# Mutations in a minibinder against a NusG-like protein

A loop phenylalanine, surrounded by other aromatic and aliphatic side chains, marks the site considered here on the NusG-like N-terminal domain-containing protein from Nitrospirota. All structures are predictions, and the changes in binding are computed from them rather than measured.

Target sequence: MSLSNGLPISRKPARRGPGDAQGDSTMHWYVINTKPHREKEAELQLKRLSVETFLPLLRRSKIIRRMRKTVTGPLFPGYLFARFDLNEHHRAVSYARGVRKIVEFGSTPARVDEELIQGMKTRLCNGYVSLAPRLLAPGQVVKIQDGPLSGFEAVFEREMPDHQRVVLLLRTLAYQARVVVPSEQVANL

Starting minibinder, 90 residues: DIMSAIVLVFSLFIVLPPDPELLGPPKETDDGGLVLEYRANNTFTRIKVKVDKKGYKYLNIIVRKNGKILKEGKYLAKNLSELKEIIKNI

Here is the predicted structure of the unmutated complex.
Amino acid sequence: MSLSNGLPISRKPARRGPGDAQGDSTMHWYVINTKPHREKEAELQLKRLSVETFLPLLRRSKIIRRMRKTVTGPLFPGYLFARFDLNEHHRAVSYARGVRKIVEFGSTPARVDEELIQGMKTRLCNGYVSLAPRLLAPGQVVKIQDGPLSGFEAVFEREMPDHQRVVLLLRTLAYQARVVVPSEQVANL
Amino acid sequence: DIMSAIVLVFSLFIVLPPDPELLGPPKETDDGGLVLEYRANNTFTRIKVKVDKKGYKYLNIIVRKNGKILKEGKYLAKNLSELKEIIKNI
Repeated sequence: MSLSNGLPISRKPARRGPGDAQGDSTMHWYVINTKPHREKEAELQLKRLSVETFLPLLRRSKIIRRMRKTVTGPLFPGYLFARFDLNEHHRAVSYARGVRKIVEFGSTPARVDEELIQGMKTRLCNGYVSLAPRLLAPGQVVKIQDGPLSGFEAVFEREMPDHQRVVLLLRTLAYQARVVVPSEQVANL
Repeated sequence: DIMSAIVLVFSLFIVLPPDPELLGPPKETDDGGLVLEYRANNTFTRIKVKVDKKGYKYLNIIVRKNGKILKEGKYLAKNLSELKEIIKNI
């Protein structure tokens, strides 16, 4: 009897995995704005949603107490990249812990070409962009090249724990003063 | 804007020689361009780039070794292939 052969199978639960469809032209790379200093947390939460991520990092080797140490941070602070179907994942991505918003260009979510993402991935060394090490040792004389103290010579004492500022002892005849300045304002003599 | 900075930084990185070490993070200039400084193959290279409305890249490039300028020039790259040729030939 043809009607009994046509009886539909019970409704199956709908199952969708992000980025799982073969040949999926609706999967695009988007720019994700994160909460401050939450780039790695946002990446983790998006990975838990099965969303493919890309978080390019800088790696800087520093000499601290005569030891070579590695410091990392995002290439673009406050941003990472995620590949997903916007129609399927927009809400889940927007609510992910550490995510502030999906970046828009005009009123449209900003897309990054697949070729740029893959090209950049092949350029990273073990997932990092290398920075040349700062070759500053305690007691080394340096010059301040920018900011309100530009032109002064100082003695490098140490790097601040945030790895973005340094402690210098100013070399003046009038007084000795410790100042904290951004690392990028300082250069070897 | 962040999208323009991302595209420019990625485009430059794709064409750099192998194993570059940046001397610092890529840096925006006051005129809306970008400066990238790196060490590779025992040379120091500084690239200043500005992008026009068409997406054309105007580059000022200086290459130094041991403090001496080996090469200095201005270049125009209309696309990634031209950018790659410029960087390959310095």

That phenylalanine, target F76, meets I6, V9 and F10 of the binder's first helix. The binder loop that follows runs past target R123, V129 and L58. Each trial is made from, and compared with, the best design so far, called the parent.

Trial 1. F13→D is predicted to be strongly deleterious. In the parent, this first-helix ring rests against target M120 and V129 while its backbone hydrogen-bonds to target R123. The variant cannot be placed reliably on the target, probably because aspartate brings a charge to a nonpolar surface.

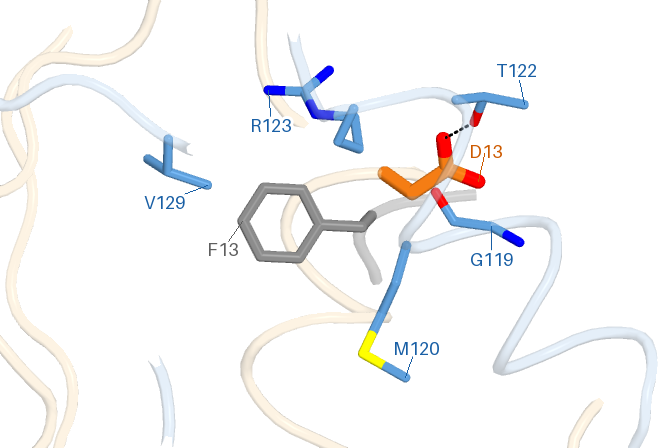
F13→D, with the old side chain gray, the new one orange and target residues, including M120, R123 and V129, blue. Each close-up shows one of several predicted models, with close polar atoms joined by dashes; a bond that most other predictions lack is treated as absent in the text.

Trial 2. The calculation heavily disfavors F10→R. Binder F10, a helical turn before F13, sits among target F54, F76, F81, L116 and M120. No dependable binding mode emerges with arginine, whose charge would presumably be costly to bury in this hydrophobic pocket.

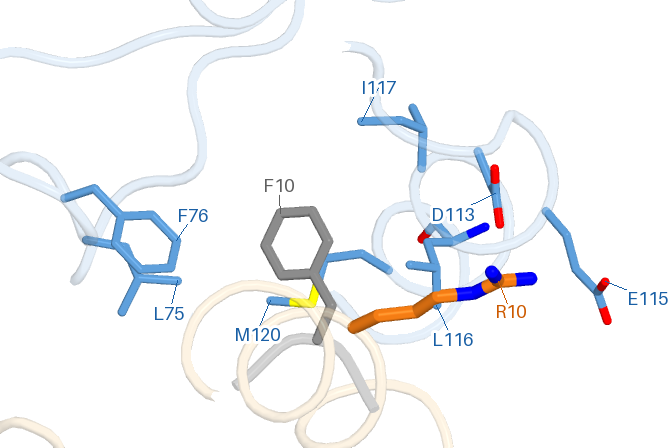
F10→R, laid onto the parent's pose, near target F76, L116 and M120.

Trial 3. F10→E underperforms by a wide margin in silico. Glutamate also leaves the binder's placement uncertain. Since both charges fare badly, the pocket seems to need a nonpolar occupant.

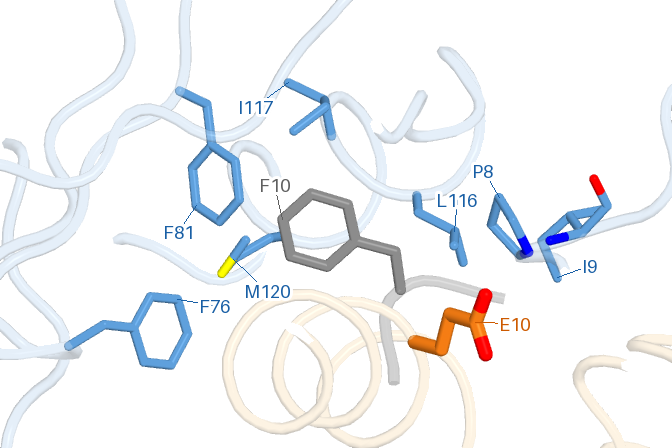
F10→E beside target F76, F81, L116 and M120.

Trial 4. With M3→Y + F10→W, the modelled interface deteriorates sharply. Near the start of the helix, Y3 retains target V31 and A110, adds V103 and F105, and hydrogen-bonds to the R111 backbone. W10 stays in the pocket, exchanging target L116 for P56 and I117. The binder shifts, and its I6 and F13 lose target V31 and V129, respectively. The larger rings may unseat the helix, but their effects cannot be separated.

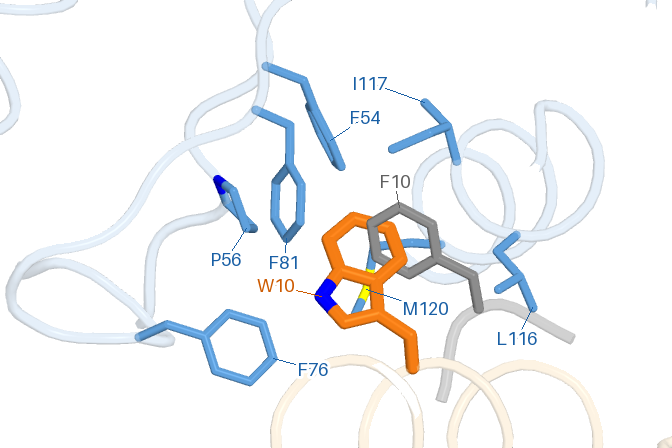
F10→W among target F54, P56, F76, F81 and M120.

Trial 5. F13→R + L16→K is predicted to be very harmful. Both positions, the second in the binder loop, form backbone hydrogen bonds with target R123 in the parent, whereas the variant yields no trustworthy complex. Losing the ring against target M120 and V129 could be responsible, as could placing positive charges near R123.

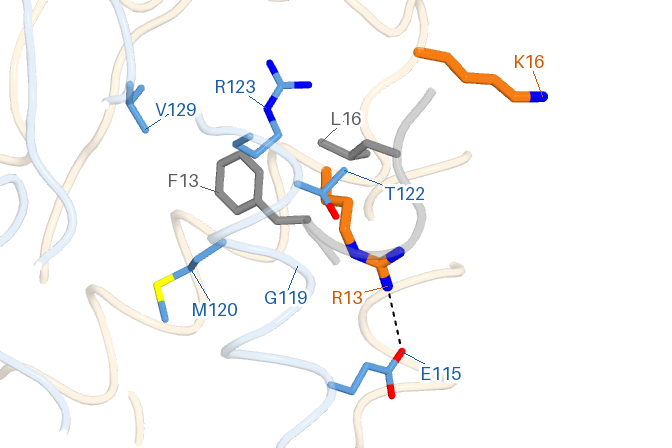
F13→R + L16→K near target M120, R123 and V129.

Trial 6. P25→V is predicted to be neutral. The pose shifts, but valine touches target L58 as the loop proline does, suggesting that another compact nonpolar side chain can serve here. The starting design remains the parent.

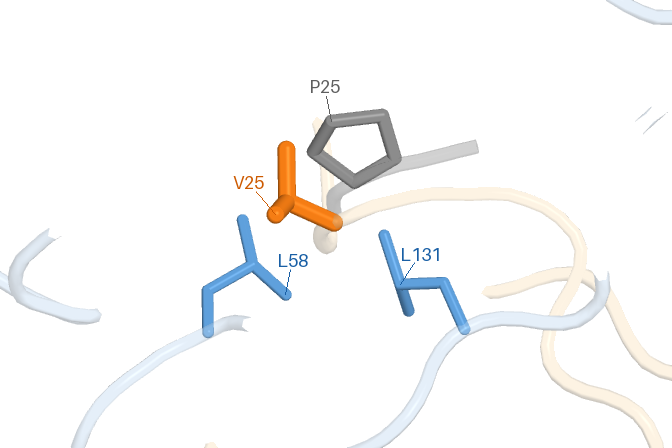
P25→V beside target L58 and L131, with the parent laid onto the new pose.

Trial 7. S4→K is favored by the calculation. Neither side chain at this helix position holds a steady target contact. Elsewhere, binder L23 gains a backbone hydrogen bond to target R60 and a contact with A187, and binder K27 hydrogen-bonds to the backbone of target Q145. The effect appears indirect, and the contacts do not show how it arises. K4 is carried forward.

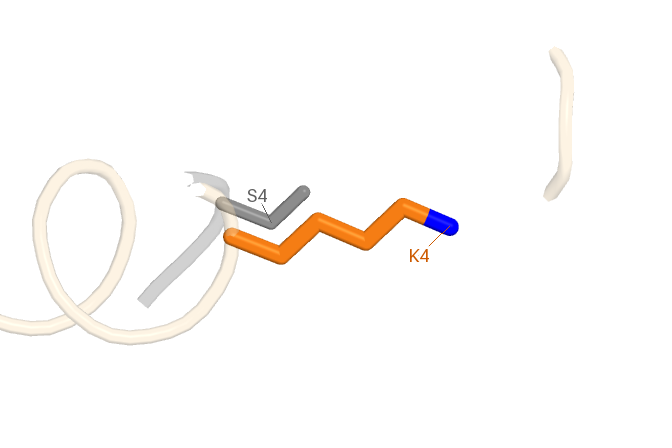
S4→K, with no target residue close enough to draw.

Trial 8. L22→W greatly underperforms the new parent in silico. Binder L22 lies against target V129 and pairs its backbone with those of target S130 and A132. Tryptophan adds target L131 but gives up the S130 bond, and the recently gained contacts with target A187 and Q145 disappear. The bulky indole may prevent the loop from lying close to the surface.

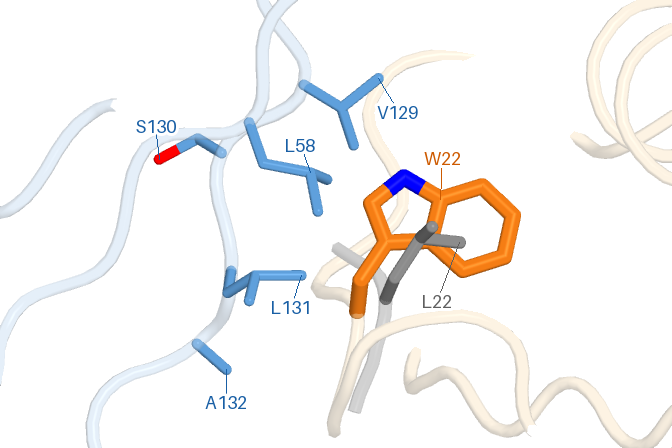
L22→W alongside target V129, S130, L131 and A132.

Trial 9. F13→I is predicted to be harmless, though no improvement. Isoleucine keeps target M120 and the backbone bond to R123 but loses V129, while neighboring binder I14 gains M120. Set against the charged replacements, this suggests that hydrophobicity matters more here than aromaticity. The parent retains F13.

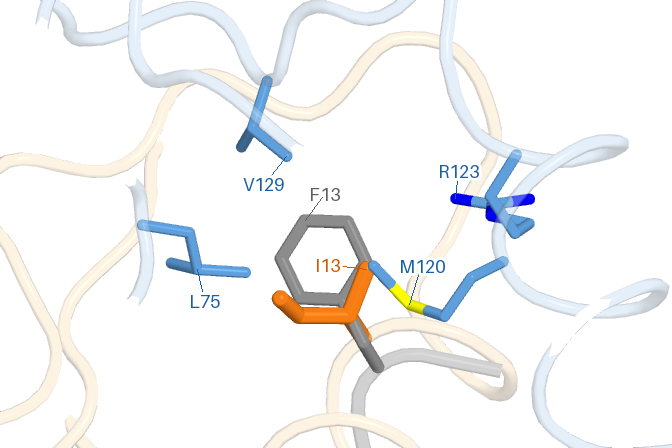
F13→I near target L75, M120, R123 and V129.

Trial 10. With S11→R, the modelled interface improves. Serine on the first helix only grazes target L116, whereas arginine lies against it, plausibly using its aliphatic stem while the charge stays solvated. Binder M3 trades target V31 and A110 for V103, binder K4 reaches target F105, and binder I6 takes over target Y79 from I2. R11 joins K4 in the parent.

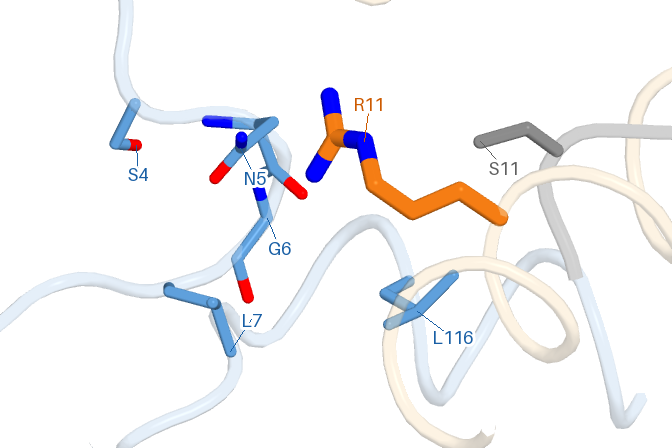
S11→R with target L116 and the target segment from S4 to L7.

Trial 11. R39→Y is disfavored by the calculation. On the binder's second strand, arginine contacts target N188 and hydrogen-bonds to the backbone of L189, the target's last residue. Tyrosine instead meets target R134 and P138 and bonds to the L136 backbone. The binder moves, and its I14 loses a backbone bond to target R123. The new peripheral contacts may not repay that disturbance at the helix.

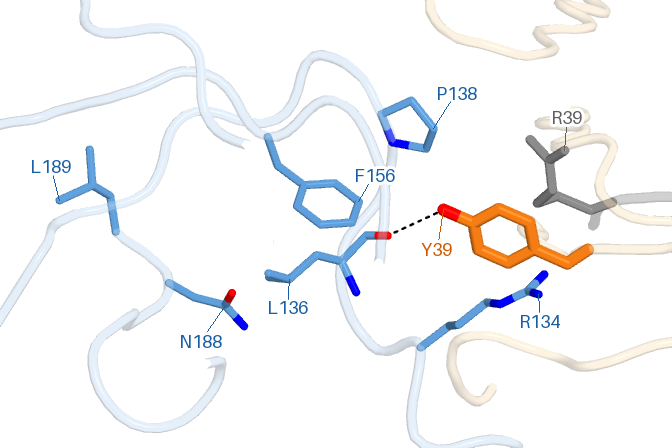
R39→Y with target R134, L136, P138, N188 and L189.

Trial 12. M3→Y + F13→V is predicted to be highly deleterious. Binder position 3 leaves target N33, Y79, K101 and V103 for F105, A110 and R111. Valine preserves target M120 and the backbone bond to R123, but no longer reaches L75, F76 or V129. It may be too small, or tyrosine may displace the helix. Both designs containing Y3 fare badly, although neither isolates it.

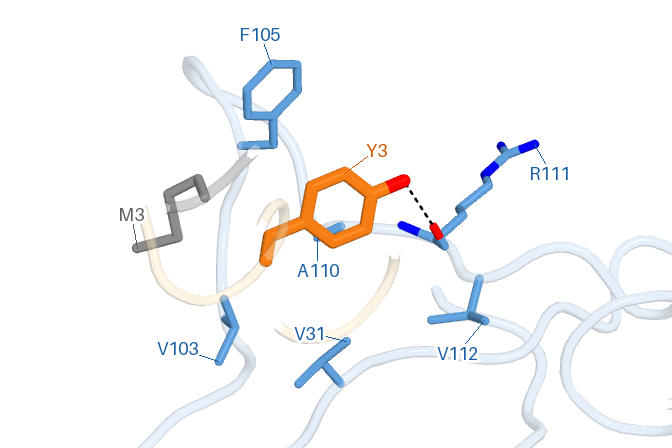
M3→Y near target V103, F105, A110 and R111, with the parent laid onto the new pose.

Trial 13. On introducing P25→I, the modelled interface deteriorates severely. Proline now touches target L58 and P77, and isoleucine keeps only P77. The binder shifts, undoing the contacts that its M3, K4 and I6 gain in trial 10. Since valine is tolerated, albeit in an earlier parent, extra bulk is a likelier cause than loss of the proline ring alone.

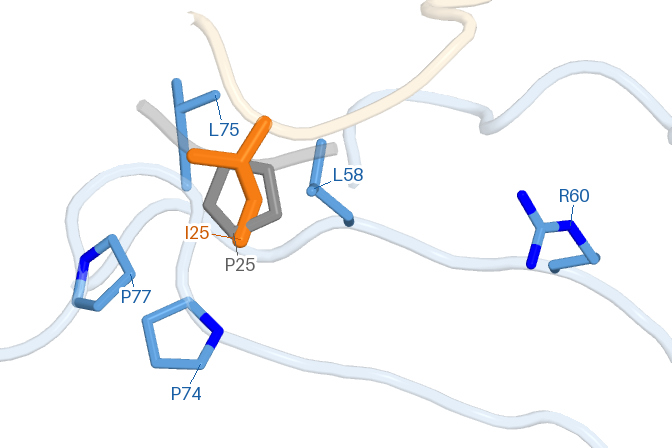
P25→I among target L58, R60, L75 and P77.

Trial 14. The calculation strongly disfavors D19→P. The loop aspartate has no persistent target contact, and proline merely brushes target R123. In the helix, however, binder F10 loses target V31, and binder F13 loses target L75 and F76. A further proline after binder P17 and P18 may constrain the loop in a way that disturbs the helix.

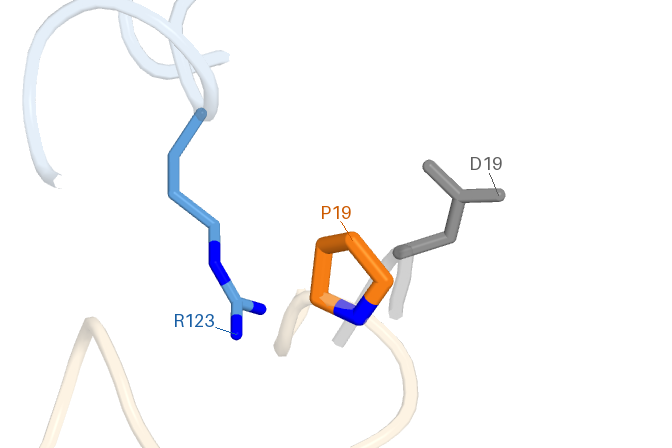
D19→P beside target R123.

Trial 15. L34→I + E72→K outperforms the parent in silico. The first mutation changes side-chain branching on the binder's second strand, and the other reverses a charge on its fifth. Neither position steadily engages the target before or after, so the contacts leave the gain unexplained, and neither mutation can be credited alone. Both are kept.

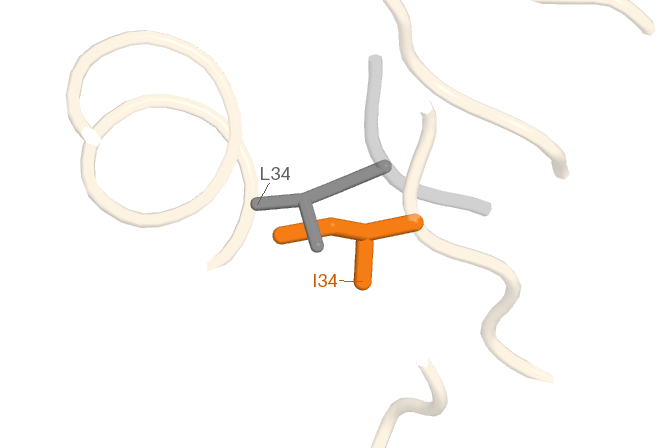
L34→I, with no target residue near enough to be shown.

The best design carries S4→K + S11→R + L34→I + E72→K and far outperforms the start in silico, with a confidently predicted interface.

Final sequence: DIMKAIVLVFRLFIVLPPDPELLGPPKETDDGGIVLEYRANNTFTRIKVKVDKKGYKYLNIIVRKNGKILKKGKYLAKNLSELKEIIKNI

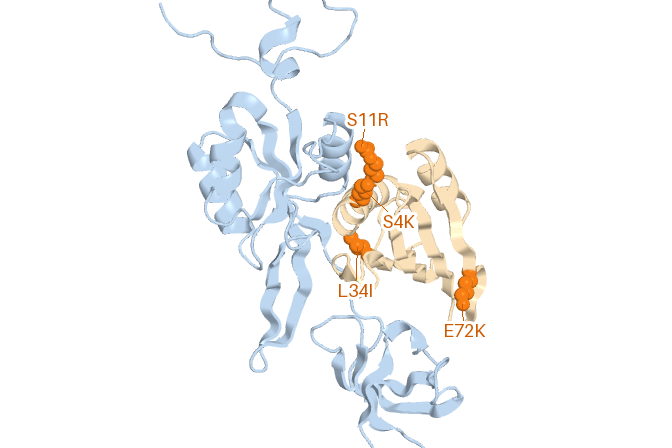
The final complex, with the target pale blue, the binder pale orange and side chains that differ from the start as orange spheres.

The predictions favor a binder with a hydrophobic helix face. At its center, phenylalanine at binder position 10 fits among target V31, F76, Y79, F81 and M120. Position 13 suits phenylalanine or isoleucine against target M120, supported by binder I14 on target L116 and G119. Binder M3, I6, V7 and V9 extend this face across target Y79, V103, F105 and F76. Along its edge, long basic side chains are favored over serine, with binder K4 against target F105 and R11 against target L116.

Beyond that face, the favored design offers backbone hydrogen bonds to target R123 and R60, leucine at binder position 22 for target V129, and a compact side chain at 25 for target L58. The predictions argue against charge at binder positions 10 and 13, added bulk at 22, isoleucine at 25, proline at 19 and tyrosine at 39. Tyrosine at 3 and tryptophan at 10 are also suspect, though both are tested only in combinations.